# Designing a minibinder for a Paenibacillus immunity protein

The target was an Immunity protein 30 domain-containing protein from Paenibacillus, possibly a single domain of it.

Target sequence: MKYEQFDKLITEMSGENASDDYWYDVGINDALMLLEQFSELDWKVLMDNIIDKSIEWQKRVVYCFGEDNDAREINIVLSLIDTTDKELFEMCIDSLRFLISDKNKDFIINNNELMEKLIVMASLDNMSGKNCREFLNKL

Starting binder, 67 residues: SNMTLPELYAYRAELKAQWNVHFAELEALEAMEQTSDVKHQIKRVLRKFNKLDDKRAEAEAQMAELQ

Structure prediction before any mutation:
Amino acid sequence: MKYEQFDKLITEMSGENASDDYWYDVGINDALMLLEQFSELDWKVLMDNIIDKSIEWQKRVVYCFGEDNDAREINIVLSLIDTTDKELFEMCIDSLRFLISDKNKDFIINNNELMEKLIVMASLDNMSGKNCREFLNKL
Amino acid sequence: SNMTLPELYAYRAELKAQWNVHFAELEALEAMEQTSDVKHQIKRVLRKFNKLDDKRAEAEAQMAELQ
């Protein structure tokens, strides 16, 4: 399964000795190639397993999202929004900005937990707050 | 941290200069066609912003403690 190759790659890219620069410049391209080849079973296995992965593993995967596969990517991102990790939540929002459309924004609007967290973050006087305010205005 | 107050002022100015560079990058990217490469560059720049905002907040806290 392509999921097994993807899991191995993300695990290597999210380990204690992994380089952020290598991931952003090189590793991401291999990850995106594997995701393009995902069957429906691969997506199901990813969805079923992602919550049990490390925070850094989850960050790598969420960074991949926003390309072509908005329904399945949205559902995976929504499974992660209850995280207490500030950076992971910010990365979820970063990817959601490219996944939402008029056809799917109800998935966001009807998610009360996400909307409550967005409103809290939107109050911050920083870039995360600005991004959240802009995201909320597009809904 | 063992930075003096003048060193913290210089560091804050450096962080602000970096922030302004990333802000210009973000504005340029948001004006472009939103290809896969452009979307990833935006997300990478947003990560740099968040790290800088954290560093700026830490520097402000250290300066407040020394004043």

The site was mostly helical and rich in acidic residues, including target Asp21, Asp25, Glu87, Glu90 and Asp94. Target Ile28, Leu32, Tyr63, Phe98 and Met127 offered hydrophobic surface. The binder met this site mainly through its second helix.

All structures and binding effects here were computed rather than measured, and may be mistaken. Each candidate carried substitutions in the binder and was compared with the running best, initially the starting design.

## 1. p.Phe23His, p.Lys43Ala and p.Arg44Gln

The candidate combining p.Phe23His, p.Lys43Ala and p.Arg44Gln ranked far worse, and could not be placed reliably on the target. Binder Phe23 had rested against target Met127, binder Lys43 had hydrogen-bonded to the backbone of target Tyr63 and Phe65, and binder Arg44 had formed salt bridges with target Asp21 and Asp25. Removing positive charge from an acidic interface was a plausible cause, though no substitution was isolated.

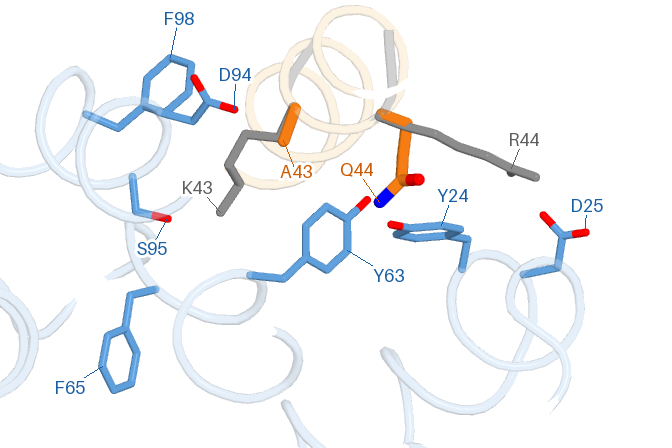
Binder p.Lys43Ala and p.Arg44Gln laid onto the earlier pose, with old side chains gray, new ones orange, and target residues including Asp25, Tyr63 and Phe65 blue. Throughout, dashed lines are the polar contacts of just the one model drawn; the discussion ignores those that don't recur across predictions.

## 2. p.Leu46Thr

With p.Leu46Thr, the ranking stayed about level, and the starting design was kept. Leu46, in the binder's second helix, had lain against target Asp94 and Met127. The shorter threonine only grazed target Asp94 and Asn131, and binder Lys39 lost its hydrogen bond to the backbone of target Gly66. Apparently neither loss mattered much.

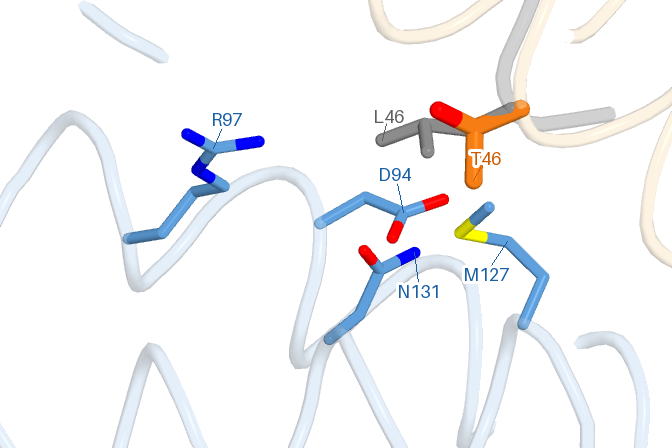
Binder p.Leu46Thr beside target Asp94, Met127 and Asn131.

## 3. p.Phe23Glu, p.Lys43Arg and p.Asp53Leu

Together, p.Phe23Glu, p.Lys43Arg and p.Asp53Leu gave a candidate predicted to bind far more weakly. No dependable bound structure emerged, leaving only the old contacts as clues. Glutamate put a charge where a ring had met target Met127, and leucine could not reproduce binder Asp53's hydrogen bond to that methionine's backbone. Arginine preserved the charge of binder Lys43 but may have fitted its niche poorly.

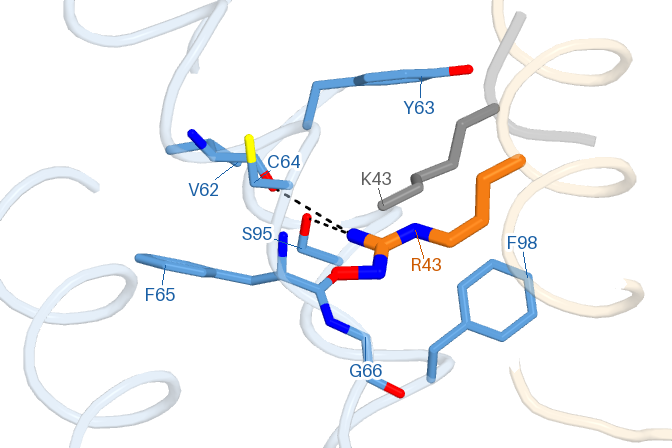
Binder p.Lys43Arg among target Tyr63, Phe65, Ser95 and Phe98.

## 4. p.Phe23Tyr

The substitution p.Phe23Tyr left predicted binding essentially unchanged and was not adopted. From the binder's first helix, either ring leaned on target Met127. Aromatic rings generally pair well with methionine, and the added hydroxyl found no target partner.

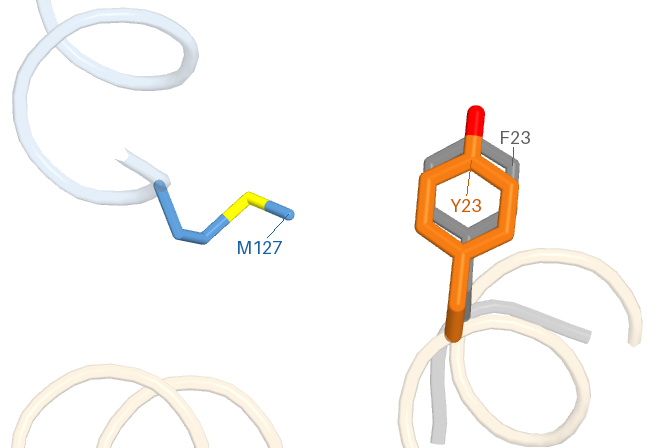
Binder p.Phe23Tyr next to target Met127.

## 5. p.Asn50Asp

The p.Asn50Asp candidate ranked better and became the running best. Asn50, in the binder's second helix, had hydrogen-bonded to target Glu90 and Ser128. Aspartate kept the serine bond but brought a negative charge near target Glu87 and Glu90, which would normally be unfavorable. The contacts did not explain the gain.

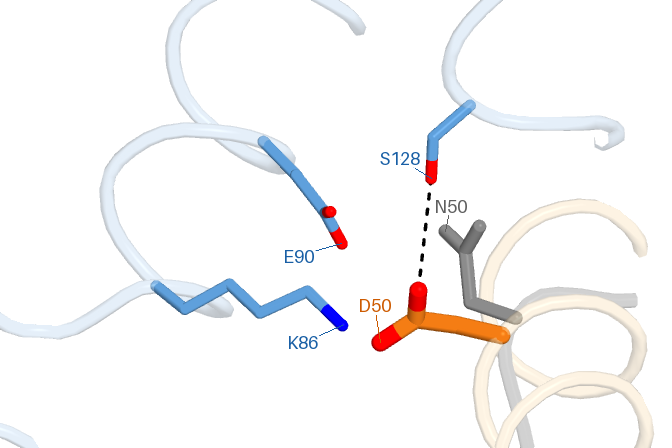
Binder p.Asn50Asp with target Lys86, Glu90 and Ser128.

## 6. p.Leu46Ile

After p.Leu46Ile, the design ranked about the same, so leucine stayed. Isoleucine still met target Asp94 but exchanged target Met127 for Asn131. As with threonine, the result suggested that exact side-chain shape mattered little here.

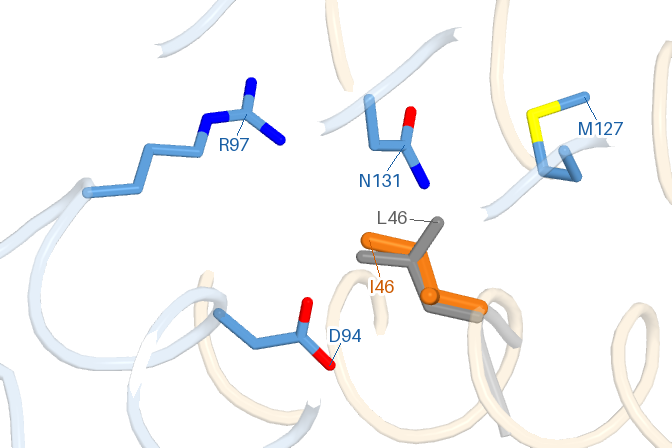
Binder p.Leu46Ile near target Asp94, Met127 and Asn131.

## 7. p.Arg47Tyr

On its own, p.Arg47Tyr made the design rank far worse, and its position on the target became uncertain. Binder Arg47 had reached from the second helix to form salt bridges with target Glu90 and Asp94 while lying against target Met91. A neutral, rigid ring could not supply those charge pairs, which probably explained the drop.

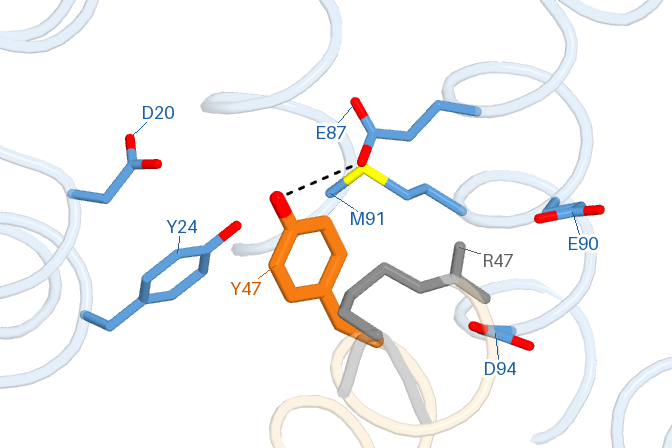
Binder p.Arg47Tyr facing target Glu90, Met91 and Asp94.

## 8. p.Leu26Trp, p.Glu30Ile and p.Lys51Tyr

Far weaker binding was predicted for p.Leu26Trp with p.Glu30Ile and p.Lys51Tyr. In the first helix, tryptophan kept leucine's contact with target Met127 and reached target Glu134, while isoleucine gave up the salt bridge to target Arg97. In the second, tyrosine lost lysine's faint contact with target Asp20. Binder His40 also lost contacts with target Leu32, Tyr63 and Cys64, although binder Arg47 gained a hydrogen bond to target Tyr24. Either the missing salt bridge or a wider shift could have been responsible.

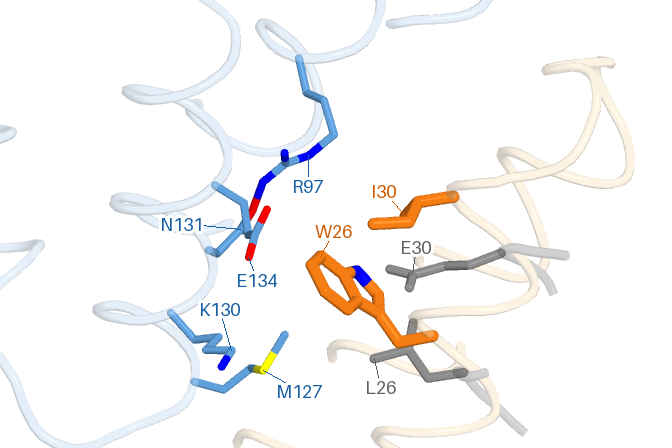
Binder p.Leu26Trp and p.Glu30Ile with target Arg97, Met127 and Glu134.

## 9. p.His40Phe

The ranking hardly moved with p.His40Phe, and the running best stood. Early in the binder's second helix, histidine had sat against target Ile28, Leu32 and Tyr63. Phenylalanine covered these and target Cys64, but lacked histidine's side-chain hydrogen bonds to the target backbone. Added hydrophobic contact may have balanced the lost polar bonds.

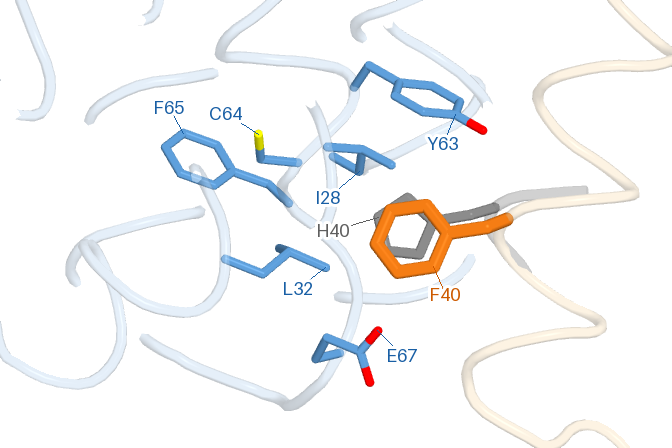
Binder p.His40Phe against target Ile28, Leu32, Tyr63 and Cys64.

## 10. p.Ser36Arg, p.His40Phe and p.Phe49Leu

A candidate carrying p.Ser36Arg, p.His40Phe and p.Phe49Leu was predicted to bind more tightly, and all three substitutions were carried forward. Binder Ser36 had only brushed target Glu67, whereas the longer arginine lay along target Leu32 and formed a salt bridge with target Glu36. Binder Phe40 sat as in candidate 9, and binder Leu49 kept the contact with target Met127. Since p.His40Phe alone had been neutral, the new salt bridge was an attractive explanation, but it was never separated from the other changes.

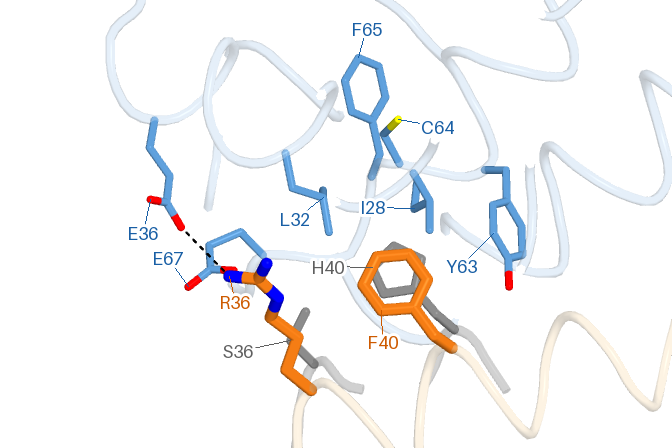
Binder p.His40Phe and p.Ser36Arg with target Leu32, Glu36 and Tyr63.

## 11. p.Phe40Val

The p.Phe40Val candidate ranked on a par with the running best and was set aside. Valine retained contact with target Tyr63, including the hydrogen bond from its own backbone, but no longer reached target Ile28, Leu32 or Cys64. Binder Lys39 regained a bond to the backbone of target Gly66, which may have compensated.

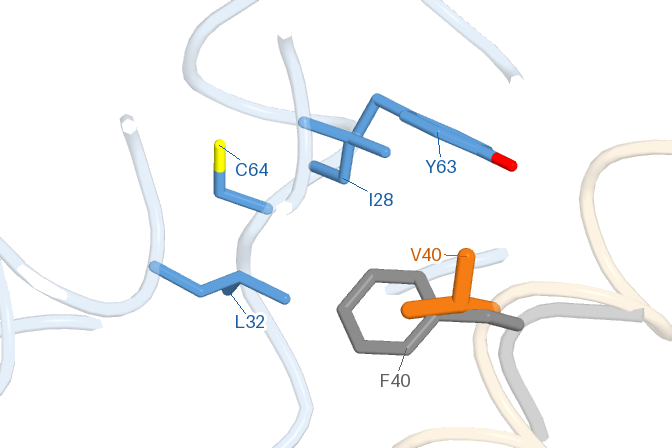
Binder p.Phe40Val beside target Ile28, Leu32, Tyr63 and Cys64.

## 12. p.Ala17Val and p.Asp50Asn

Pairing p.Ala17Val with p.Asp50Asn produced a candidate that ranked better and became the running best. Binder position 17, in the first helix, had no lasting target contact before or after. The restored asparagine rested against target Glu90, giving up hydrogen bonds to target Ser128 but removing a negative charge near target Glu90 and Asp94.

Relief of repulsion could not be a general explanation, because the opposite substitution had helped in candidate 5. The preference may have depended on the intervening substitutions, or valine may have acted indirectly.

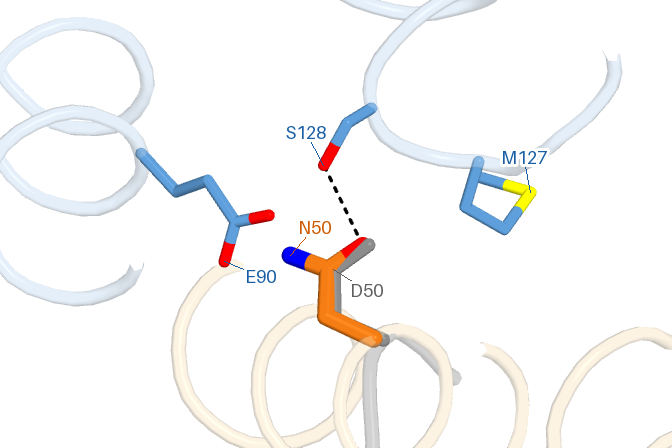
Binder p.Asp50Asn near target Glu90, Met127 and Ser128.

## 13. p.Asp53Tyr

With p.Asp53Tyr, the binder was predicted to bind far more weakly. Late in the second helix, aspartate had touched target Asn126 and hydrogen-bonded to the backbone of target Met127. Tyrosine bonded to the backbone of target Asp125 instead. Binder Phe23 lost contact with target Met127, and binder Lys51 lost its salt bridge to target Glu87. The bulky ring may have unsettled a fit that suited a short hydrogen-bond acceptor.

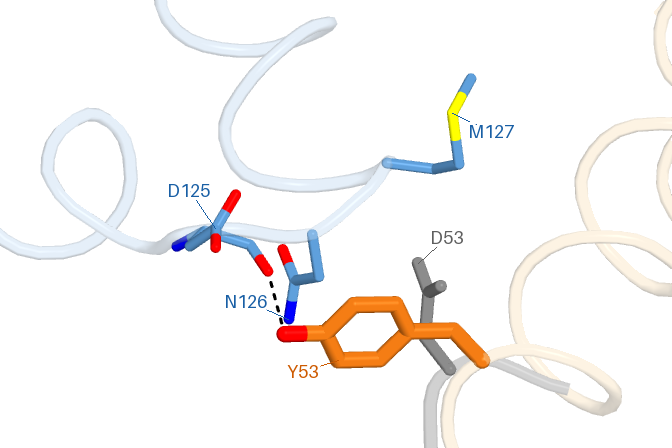
Binder p.Asp53Tyr alongside target Asp125, Asn126 and Met127.

## 14. p.Arg47Tyr and p.Asn50His

The combination of p.Arg47Tyr and p.Asn50His ranked worse. Tyrosine leaned on target Tyr24, abandoning arginine's salt bridges with target Glu87, Glu90 and Asp94. Histidine kept asparagine's contact with target Glu90 and added hydrogen bonds to target Asp94 and Ser128. These may have softened the loss relative to candidate 7, though the parent designs also differed.

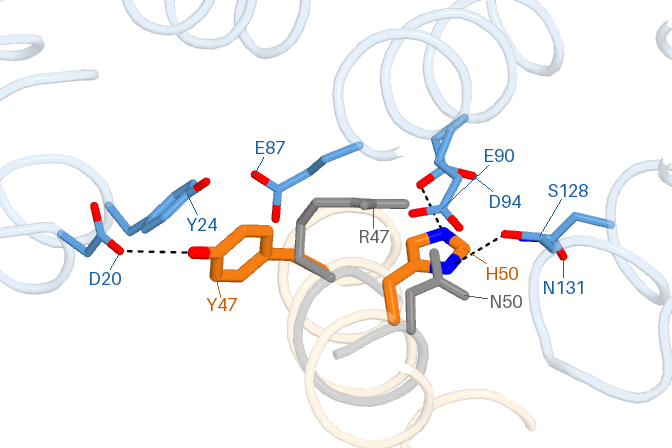
Binder p.Asn50His and p.Arg47Tyr among target Tyr24, Glu90, Asp94 and Ser128.

## 15. p.Lys43Gln, p.Arg47Phe and p.Asn50Lys

Introducing p.Lys43Gln, p.Arg47Phe and p.Asn50Lys made the design rank far worse. Glutamine stayed against target Tyr63 and Phe98 but lost lysine's hydrogen bonds to target Tyr63, Phe65 and Ser95. Phenylalanine merely skimmed target Glu87. The new binder Lys50 paired with target Asp94, yet a nearby positive charge apparently could not replace those removed.

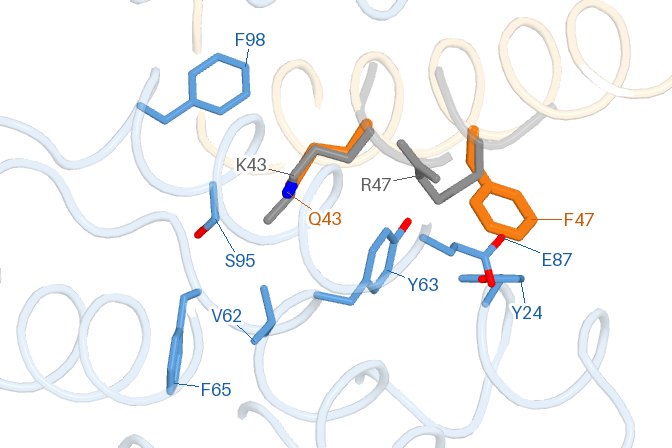
Binder p.Lys43Gln and p.Arg47Phe with target Tyr63, Phe65, Glu87 and Phe98.

## 16. p.Lys39Arg and p.Phe40Leu

Predicted binding was much the same after p.Lys39Arg and p.Phe40Leu, and neither was kept. Arginine lay against target Phe98 as lysine had. Leucine, like valine earlier, held target Tyr63 while losing target Ile28, Leu32 and Cys64, again suggesting that a ring was optional here.

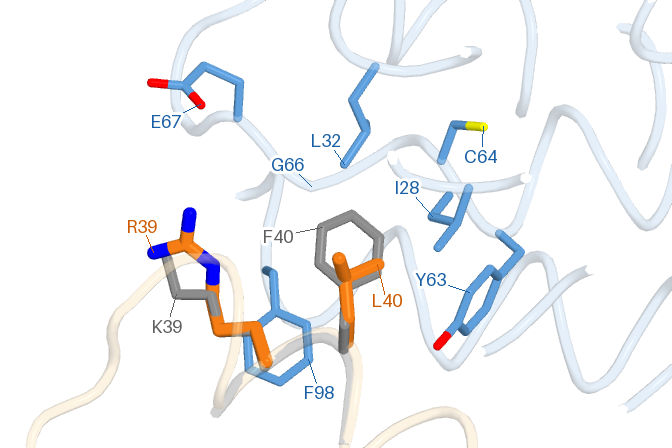
Binder p.Phe40Leu and p.Lys39Arg near target Leu32, Tyr63 and Phe98.

## 17. p.Ile42Tyr and p.Arg47Glu

The candidate with p.Ile42Tyr and p.Arg47Glu ranked far worse. In the second helix, tyrosine traded isoleucine's contact with target Phe98 for contact and a hydrogen bond with target Arg97. Glutamate bonded to target Tyr24 but replaced arginine's salt bridges with a like charge near target Glu87. Charge reversal was the likelier culprit given the other results at binder position 47, although the tyrosine was never tested alone.

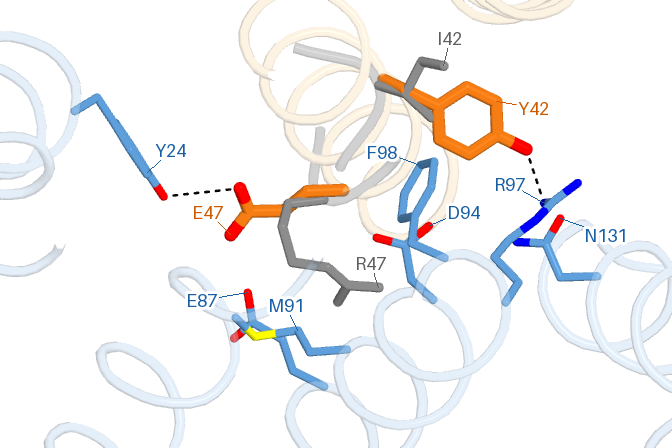
Binder p.Arg47Glu and p.Ile42Tyr with target Tyr24, Glu87, Arg97 and Phe98.

## 18. p.Leu46Met and p.Asp53Lys

Weaker binding was predicted for p.Leu46Met with p.Asp53Lys. Methionine kept leucine's contacts and added target Asn131. Lysine formed a salt bridge with target Asp125 but lost aspartate's bond to the backbone of target Met127, to which binder Asn50 now bonded. Because binder position 46 had tolerated other substitutions, losing the aspartate seemed the more probable cause.

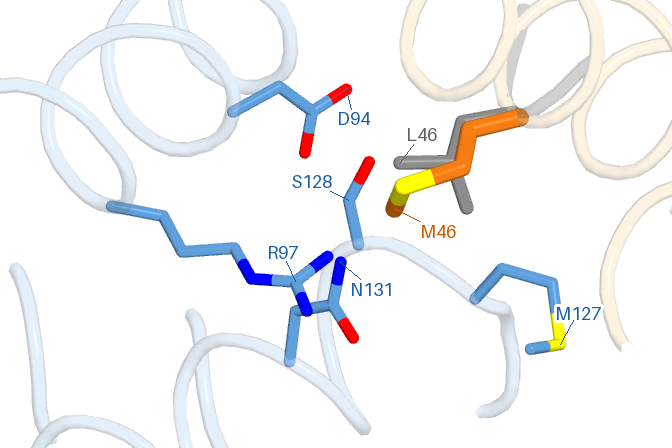
Binder p.Leu46Met beside target Asp94, Met127 and Asn131.

## The final design and the target's preferences

Candidate 12 was the best overall and ranked far better than the start, with a confidently predicted interface. It carried p.Ala17Val, p.Ser36Arg, p.His40Phe and p.Phe49Leu, while position 50 had returned to asparagine.

Final sequence: SNMTLPELYAYRAELKVQWNVHFAELEALEAMEQTRDVKFQIKRVLRKLNKLDDKRAEAEAQMAELQ

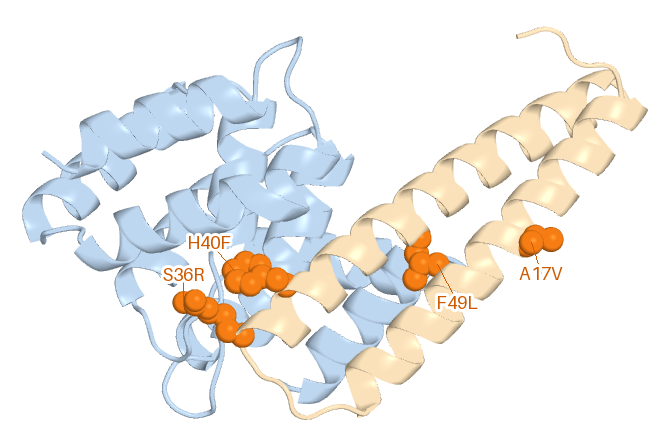
The whole final complex, with the target pale blue, the binder pale orange, and side chains that differ from the start as orange spheres.

The predictions favored a helix presenting well-placed positive side chains to the acidic site. The clearest case was binder Arg47, facing target Glu87, Glu90 and Asp94, as every candidate lacking it fell back. Combined substitutions gave less direct support to binder Lys43 at the backbone of target Tyr63 and Phe65, binder Arg44 at target Asp21 and Asp25, and binder Arg36 at target Glu36. Acidic residues had their places too, with binder Asp53 favored at the backbone of target Met127 and, less certainly, binder Glu30 opposite target Arg97.

Hydrophobic contacts were more forgiving. The predictions accepted phenylalanine or tyrosine at binder position 23 by target Met127, several shapes at binder position 40 by target Tyr63, and leucine, isoleucine or threonine at binder position 46. They disfavored designs that put an aromatic or acidic residue at binder position 47, put a bulky or positive one at 53, or replaced binder Lys43, even when new contacts formed elsewhere.